# Side-chain changes in a minibinder against a bacterial HPt domain-containing protein

The target was a bacterial HPt domain-containing protein.

Target sequence: MNLPDPNAFSLDINDPADAELIEYFLAELPDRIDSIEAAFSNDDYDALSRVAHQLKGAAPGFGFPTIGTEAGKLEQHIRSISDPAEGIDGLRSQVESLISLCSSYIKPV

Starting binder: SEEEERRIRREVKERVFEIAREGAHAVQEDPTEELKRFYRSKLLAVLNEALGKGHLSREMYDQVVAVADFILGPADQ

This is the structural model for those sequences.
Amino acid sequence: MNLPDPNAFSLDINDPADAELIEYFLAELPDRIDSIEAAFSNDDYDALSRVAHQLKGAAPGFGFPTIGTEAGKLEQHIRSISDPAEGIDGLRSQVESLISLCSSYIKPV
Amino acid sequence: SEEEERRIRREVKERVFEIAREGAHAVQEDPTEELKRFYRSKLLAVLNEALGKGHLSREMYDQVVAVADFILGPADQ
């Protein structure tokens, strides 16, 4: 239980102060989903990359490493686009995967 | 000792996230750039000291900065 965590700065849901920050993150996810949808819809890859970078960096620290991994894949894909025609086919799929993952943590009906 | 280093890193984490939590509450009530800079500067002072003393890696530093940026918003220039 008290073994060294490779990520010593991860939040612990069992700590009430940390739980508050985890809940803050979850409450912010809908706005981040909206930002991703808007950026992708407008072909605003700078904005899309910024939101993906934010989630990649922050989500693991809030206790959501899977969101961080998916956001990182999206960010890396956007950065690899030197020819837009070559990278675009997979981008929609990654955007949809990230949105679906984030939505799975938001309270359903 | 390694146990002492782990204890120091835990204390740095607790201090940093306490600052971030205080900043989140303050900025939501008064979202000025001055207040954001104040809490970010306070948080970075703790992280920079710990980094300089060798208590945390650059990777850990960057991760905590990313959490702070999520909560407080990115730094103004």

All structures and all effects on binding were computed, and none was measured.

## Mutant 1: A24L

A24L, in binder helix 1, was predicted to bind far more tightly than the starting design and became the running best. Ala24 had made no lasting contact, whereas leucine reached the target's Leu21 and Tyr24. Binder His25, Gln63 and Val67 also gained contacts with target Glu20, Pro60 and Gly61, respectively. The longer side chain probably covered a hydrophobic patch that alanine had left open.

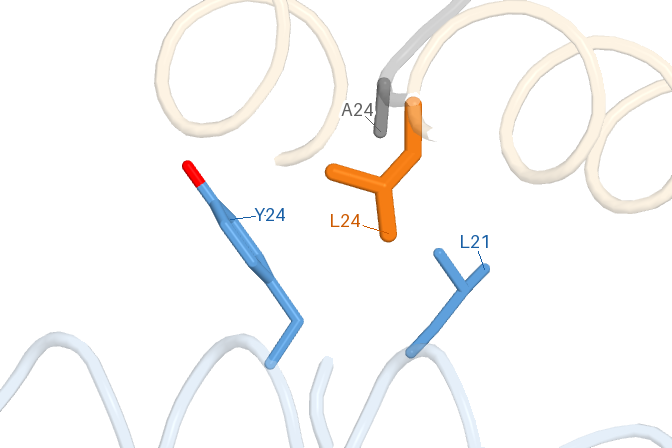
A24L with target Leu21 and Tyr24, showing the old side chain in gray, the new one in orange and target residues in blue. Each close-up shows one of several predicted models, with close polar atoms joined by dashes; the discussion ignores those that don't recur across predictions.

## Mutant 2: M60A

M60A, in helix 3, left computed binding about the same and was not kept. Met60 had rested against target Phe9, which alanine did not reach. Binder Val16 picked up Phe9 and Arg21 met target Ala17, while Leu24 lost target Leu21. Other residues around the Phe9 ring may have compensated for the methionine.

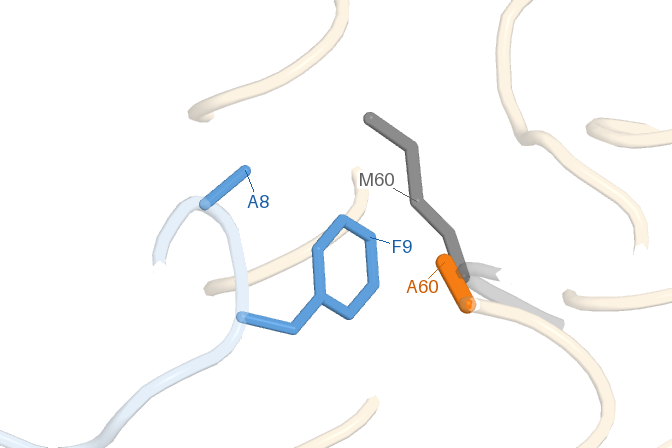
M60A beside target Ala8 and Phe9.

## Mutant 3: L24D and V64L

With L24D and V64L, computed binding went down sharply. Asp24 only grazed target Tyr24, giving up leucine's hydrophobic packing, while Leu64 in helix 3 lay against target Phe9 as valine had. The binder shifted, gaining a salt bridge from Arg21 to target Glu20 but losing the Phe9 contacts of Val12 and Phe17 and the hydrogen bond from Lys13 to target Ser10. A carboxylate on a hydrophobic patch was a plausible cause, although neither change was tested alone.

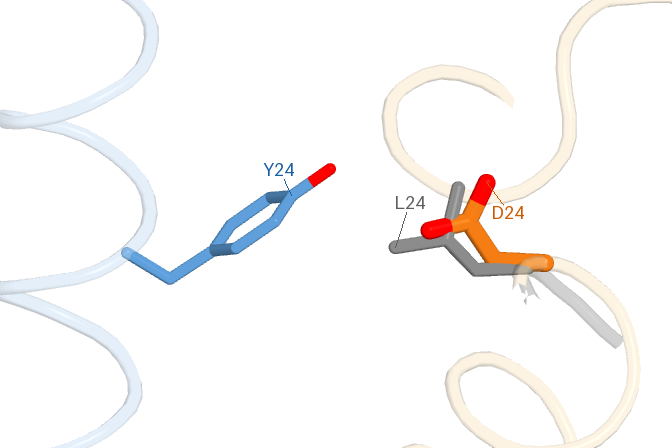
L24D near target Tyr24, with the old binder laid onto the new pose.

## Mutant 4: L24F and I71S

The combination of L24F and I71S was computed to be highly unfavorable. Binder Leu24 had touched target Leu21 and Tyr24, and Ile71 in helix 3 had touched Tyr24 and Phe62. The mutant could not be placed reliably on the target, so its contacts offered no explanation. The bulky ring, the small polar serine or both could have been responsible.

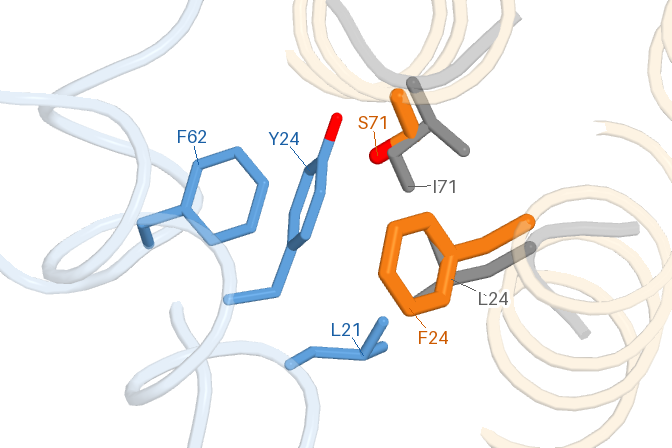
I71S and L24F with target Leu21, Tyr24 and Phe62.

## Mutant 5: Q28S and F70L

Q28S with F70L was far inferior by the score. Gln28 in helix 1 had only brushed target Tyr24, but Phe70 in helix 3 had sat among target Tyr24, Phe25, Glu28, Arg32, Gln54, Ala58 and Phe62. No dependable arrangement of the complex emerged. Losing so well surrounded a ring seemed the likelier cause, though the changes were not separated.

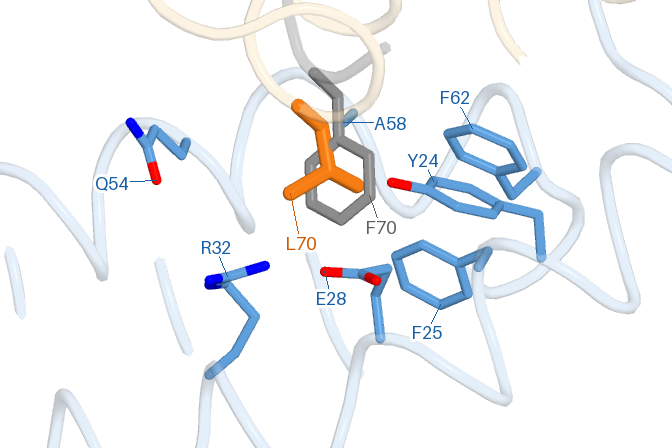
F70L among target Tyr24, Phe25, Glu28, Arg32, Gln54, Ala58 and Phe62.

## Mutant 6: K13R

K13R, in helix 1, was computed to be neutral, so the running best still carried only A24L. Lys13 had lain against target Phe9 and hydrogen-bonded to the backbone of Ser10. Arginine kept both interactions, adding a hydrogen bond to the target's Ala8 backbone and a salt bridge with Asp18. These polar contacts may only have repaid the cost of displacing water.

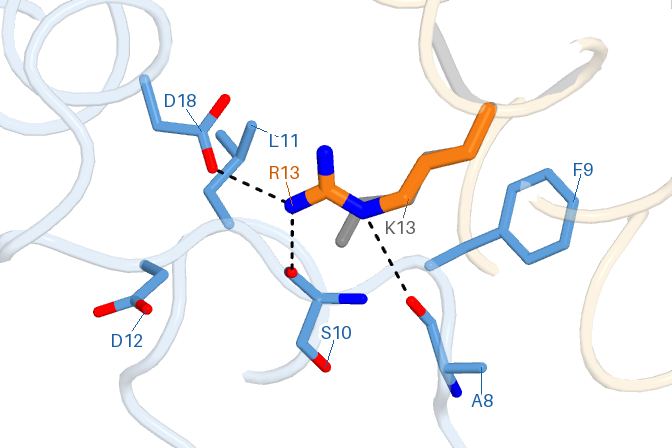
K13R with target Ala8, Phe9, Ser10, Leu11, Asp12 and Asp18.

## Mutant 7: F17V and M60A

Computed binding went up with F17V and M60A, and both entered the running best. Phe17 in helix 1 had contacted target Phe9, Leu11 and Leu21, whereas valine touched Ala17. Ala60 now met target Ala8 as well as methionine's partner, Phe9. Binder Val16, Ala20 and Arg21 gained contacts with target Phe9, Leu21 and Glu20, respectively, while binder Val12, Lys13 and Leu24 lost some of theirs.

Because M60A alone had been neutral, the gain probably came from F17V or from the pairing. Smaller side chains may have let the helices settle differently around target Phe9.

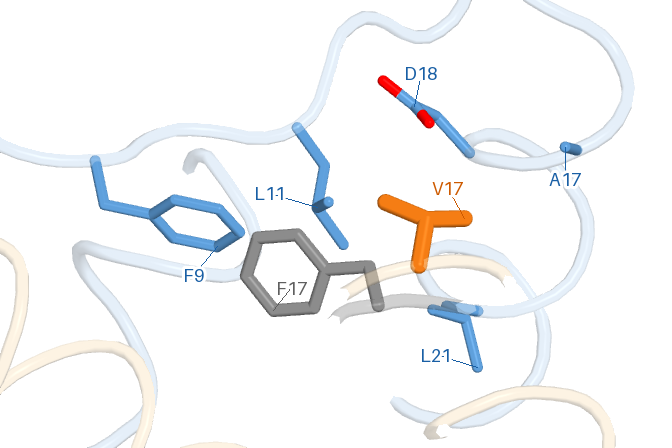
F17V with target Phe9, Leu11, Ala17, Asp18 and Leu21.

## Mutant 8: A20L and E59R

The mutant carrying A20L and E59R was predicted to bind more tightly and became the running best. In helix 1, Leu20 kept alanine's contact with target Leu21 but offered more nonpolar surface. In helix 3, Arg59 lay against target Ala8, which glutamate had scarcely reached, and Gln63 gained packing with target Phe9. Fuller packing could have helped, as could a positive charge facing an acidic target, but neither change could be credited alone.

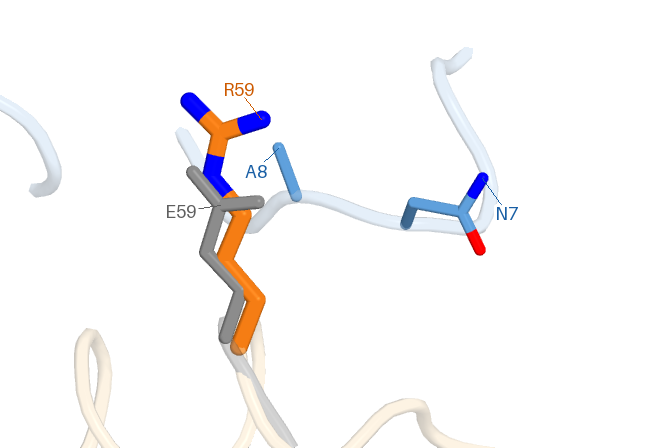
E59R beside target Asn7 and Ala8.

## Mutant 9: A66G

A66G, in helix 3, made no appreciable difference to computed binding and was set aside. Alanine's methyl group had rested on target Gly57, while glycine only skimmed Gly57 and Ala58. Binder Gln63 also lost its packing with target Phe9. Neither contact appeared essential.

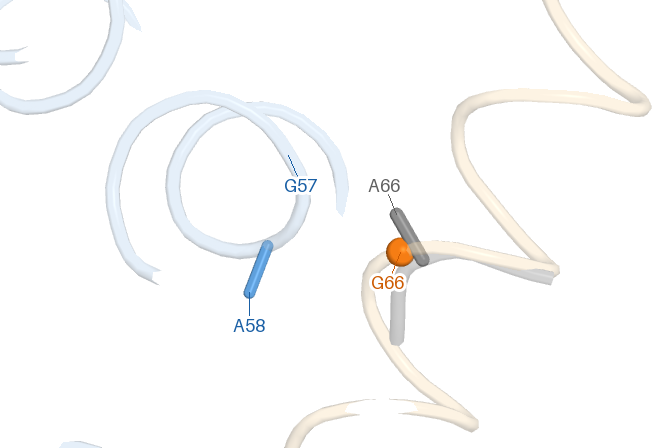
A66G opposite target Gly57 and Ala58.

## Mutant 10: K13H and A66G

K13H with A66G was about level with the running best by the score and was not adopted. Binder Lys13 had formed a salt bridge with target Asp18. Histidine hydrogen-bonded to that residue instead and also leaned on target Phe9 and Leu11, while Gly66 behaved as before. Since A66G alone was neutral, position 13 seemed to accept different polar partners for Asp18.

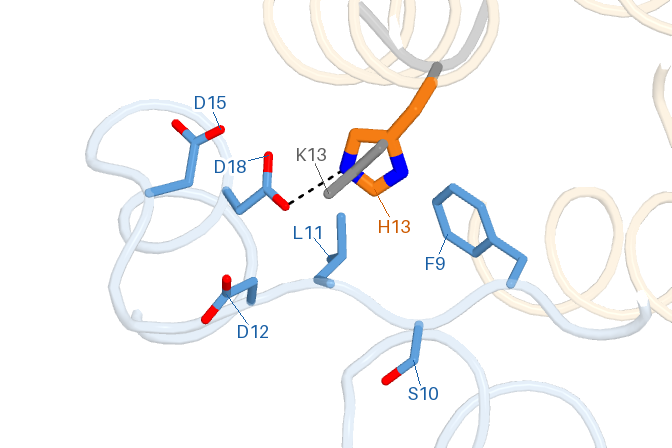
K13H with target Phe9, Ser10, Leu11, Asp12, Asp15 and Asp18.

## Mutant 11: L20F and F70H

Together, L20F and F70H were computed to be unfavorable. Binder Phe20 kept leucine's contact with target Leu21 and added Phe9. His70 stayed against target Tyr24, Phe25, Ala58 and Phe62 and hydrogen-bonded to Glu28, but lost Arg32 and Gln54. A smaller, more polar ring may have suited this aromatic pocket less well, although Phe20 could also have contributed.

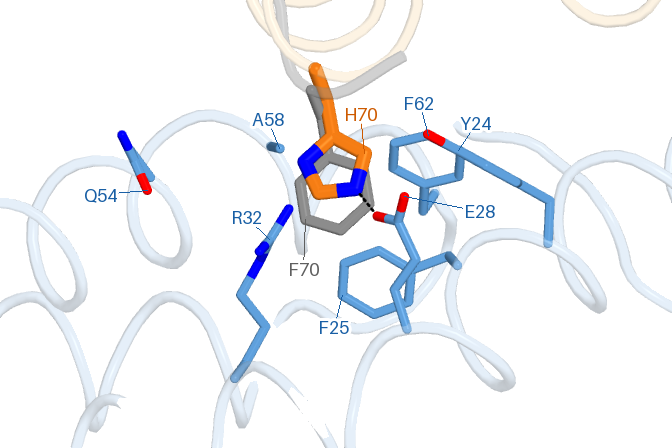
F70H among target Tyr24, Phe25, Glu28, Arg32, Gln54, Ala58 and Phe62.

## Mutant 12: L24R and V67K

L24R and V67K gave a mutant predicted to bind far more weakly. Binder Arg24 retained target Tyr24 and added a salt bridge with Glu20. Lys67 in helix 3 touched target Gly61 and Phe62, as valine had. Some contacts formed elsewhere, but binder Arg59 lost target Ala8, and Gln63 lost both its packing and its backbone hydrogen bond with target Phe9. Both changes put charges on nonpolar surfaces, probably at a cost the salt bridge could not offset.

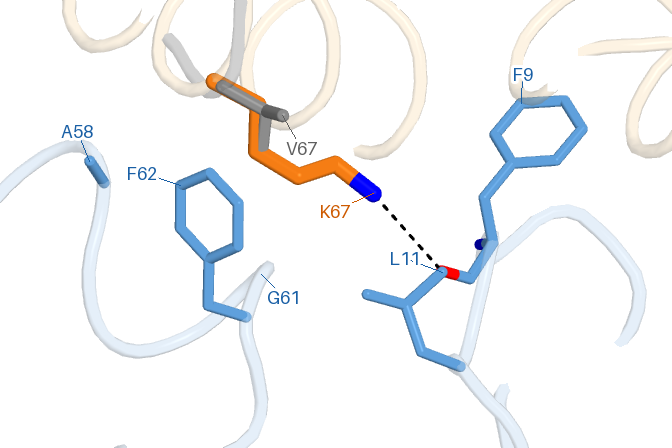
V67K with target Phe9, Leu11, Ala58, Gly61 and Phe62.

## Mutant 13: R9A and H25R

Computed binding held steady with R9A and H25R, both in helix 1, and neither was kept. Arg9 had only grazed target Pro6, and alanine made no stable contact. Arg25 replaced histidine's hydrogen bond and packing at target Glu20 with a salt bridge, apparently an even exchange.

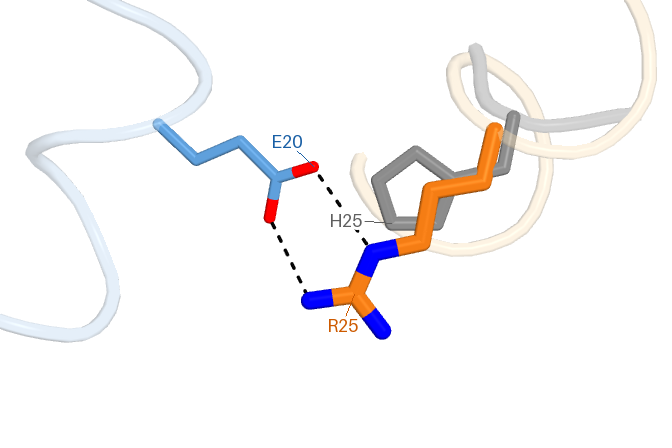
H25R beside target Glu20.

## Mutant 14: R21L

R21L, in helix 1, was predicted to bind about as tightly as the running best, which stayed in place. Arginine had touched target Ala17 and Leu21 and formed a salt bridge with Glu20. Leucine packed against the same residues, while binder His25 lost its packing with Glu20. Nonpolar contact seemed able to stand in for the charge pair.

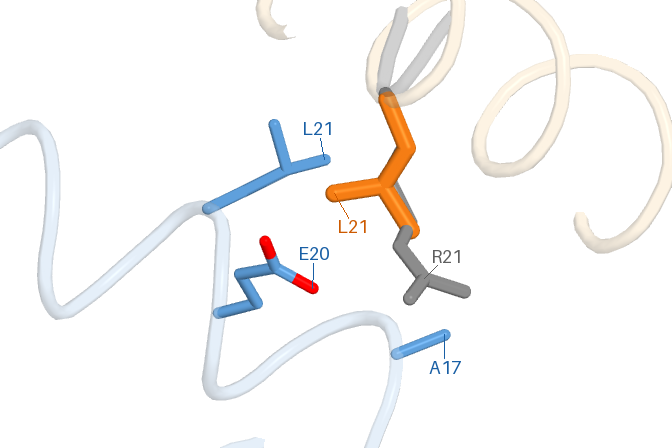
The binder change R21L with target Ala17, Glu20 and Leu21.

## Mutant 15: L24H

L24H was computed to be neutral and was not carried forward. In the running best, binder Leu24 touched only target Tyr24, whereas histidine reached Leu21 too. Binder Ile71 also gained target Leu21, and Gln63 lost its packing with target Phe9. A largely uncharged ring could apparently cover this patch about as well as leucine.

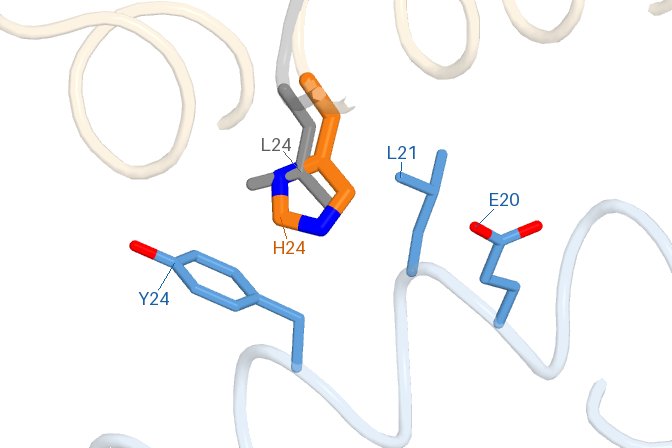
L24H with target Glu20, Leu21 and Tyr24.

## Mutant 16: R59V and V64K

When R59V and V64K were combined, computed binding went down. Binder Val59 lost arginine's contact with target Ala8. Lys64 still touched target Phe9, but Ala60 lost Ala8 and Phe9, and Gln63 traded its Phe9 packing for target Pro60. Despite new contacts from helix 1, the hold of helix 3 on the target's loop appeared to suffer, whether from the shorter side chain or from the charge beside Phe9.

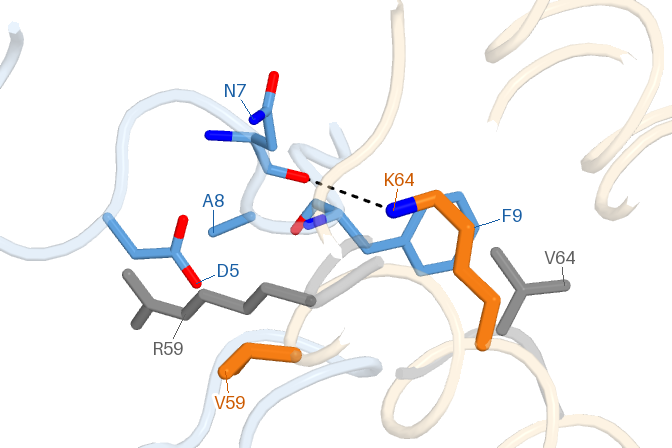
V64K and R59V with target Asp5, Asn7, Ala8 and Phe9.

## Mutant 17: F70L and I71L

F70L with I71L was inferior by the score. Binder Leu70 kept much of phenylalanine's pocket but lost target Glu28 and Gln54. Leu71 retained isoleucine's contacts with target Tyr24 and Phe62 and added Leu21. Leucine probably filled the pocket less well than a flat aromatic ring, though an effect of I71L could not be excluded.

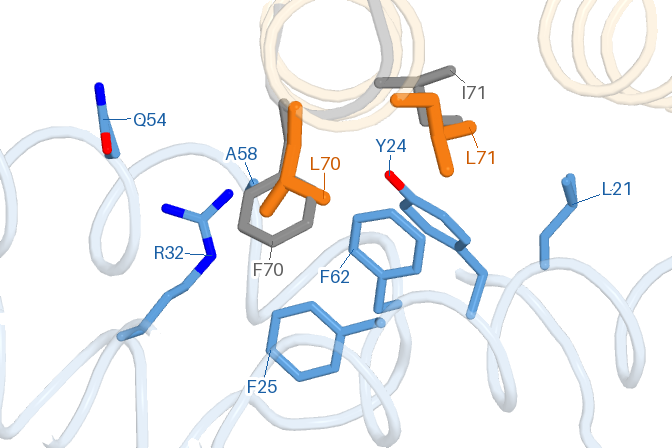
F70L and I71L with target Leu21, Tyr24, Phe25, Arg32, Gln54, Ala58 and Phe62.

## The final design: F17V, A20L, A24L, E59R and M60A

Mutant 8 was the best overall. It was predicted to bind far more tightly than the starting design, with a confidently modelled interface.

Final binder: SEEEERRIRREVKERVVEILREGLHAVQEDPTEELKRFYRSKLLAVLNEALGKGHLSRRAYDQVVAVADFILGPADQ

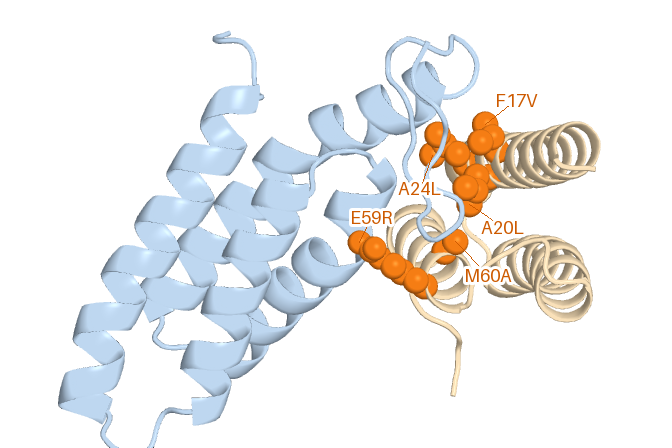
The whole final complex, with the target in pale blue, the binder in pale orange and side chains that differ from the start as orange spheres.

## What the predictions favored

On binder helix 1, the predictions favored medium-sized, uncharged side chains over target Leu21 and Tyr24: leucine at position 20, and leucine or histidine at 24. Valine was preferred to phenylalanine at 17, at least alongside Ala60. Positions facing target Asp18 and Glu20 were permissive, accepting lysine, arginine or histidine at 13, arginine or leucine at 21, and histidine or arginine at 25.

On helix 3, they favored Phe70 in the pocket lined by target Tyr24, Phe25 and Phe62, flanked by the binder's nonpolar Val67 and Ile71. The target's loop from Asn7 to Phe9 was held by binder Val16, Ala60 and Val64, with packing from Arg59 and hydrogen bonds from Ser57 and Gln63 to the loop's backbone.

The predictions argued against replacing binder Phe70, putting serine at 71, or placing charges at 24, 64 or 67, although each warning rested on paired changes. Extra hydrogen bonds and salt bridges did not by themselves raise computed binding, and the clearest predicted gain came from covering hydrophobic target surface.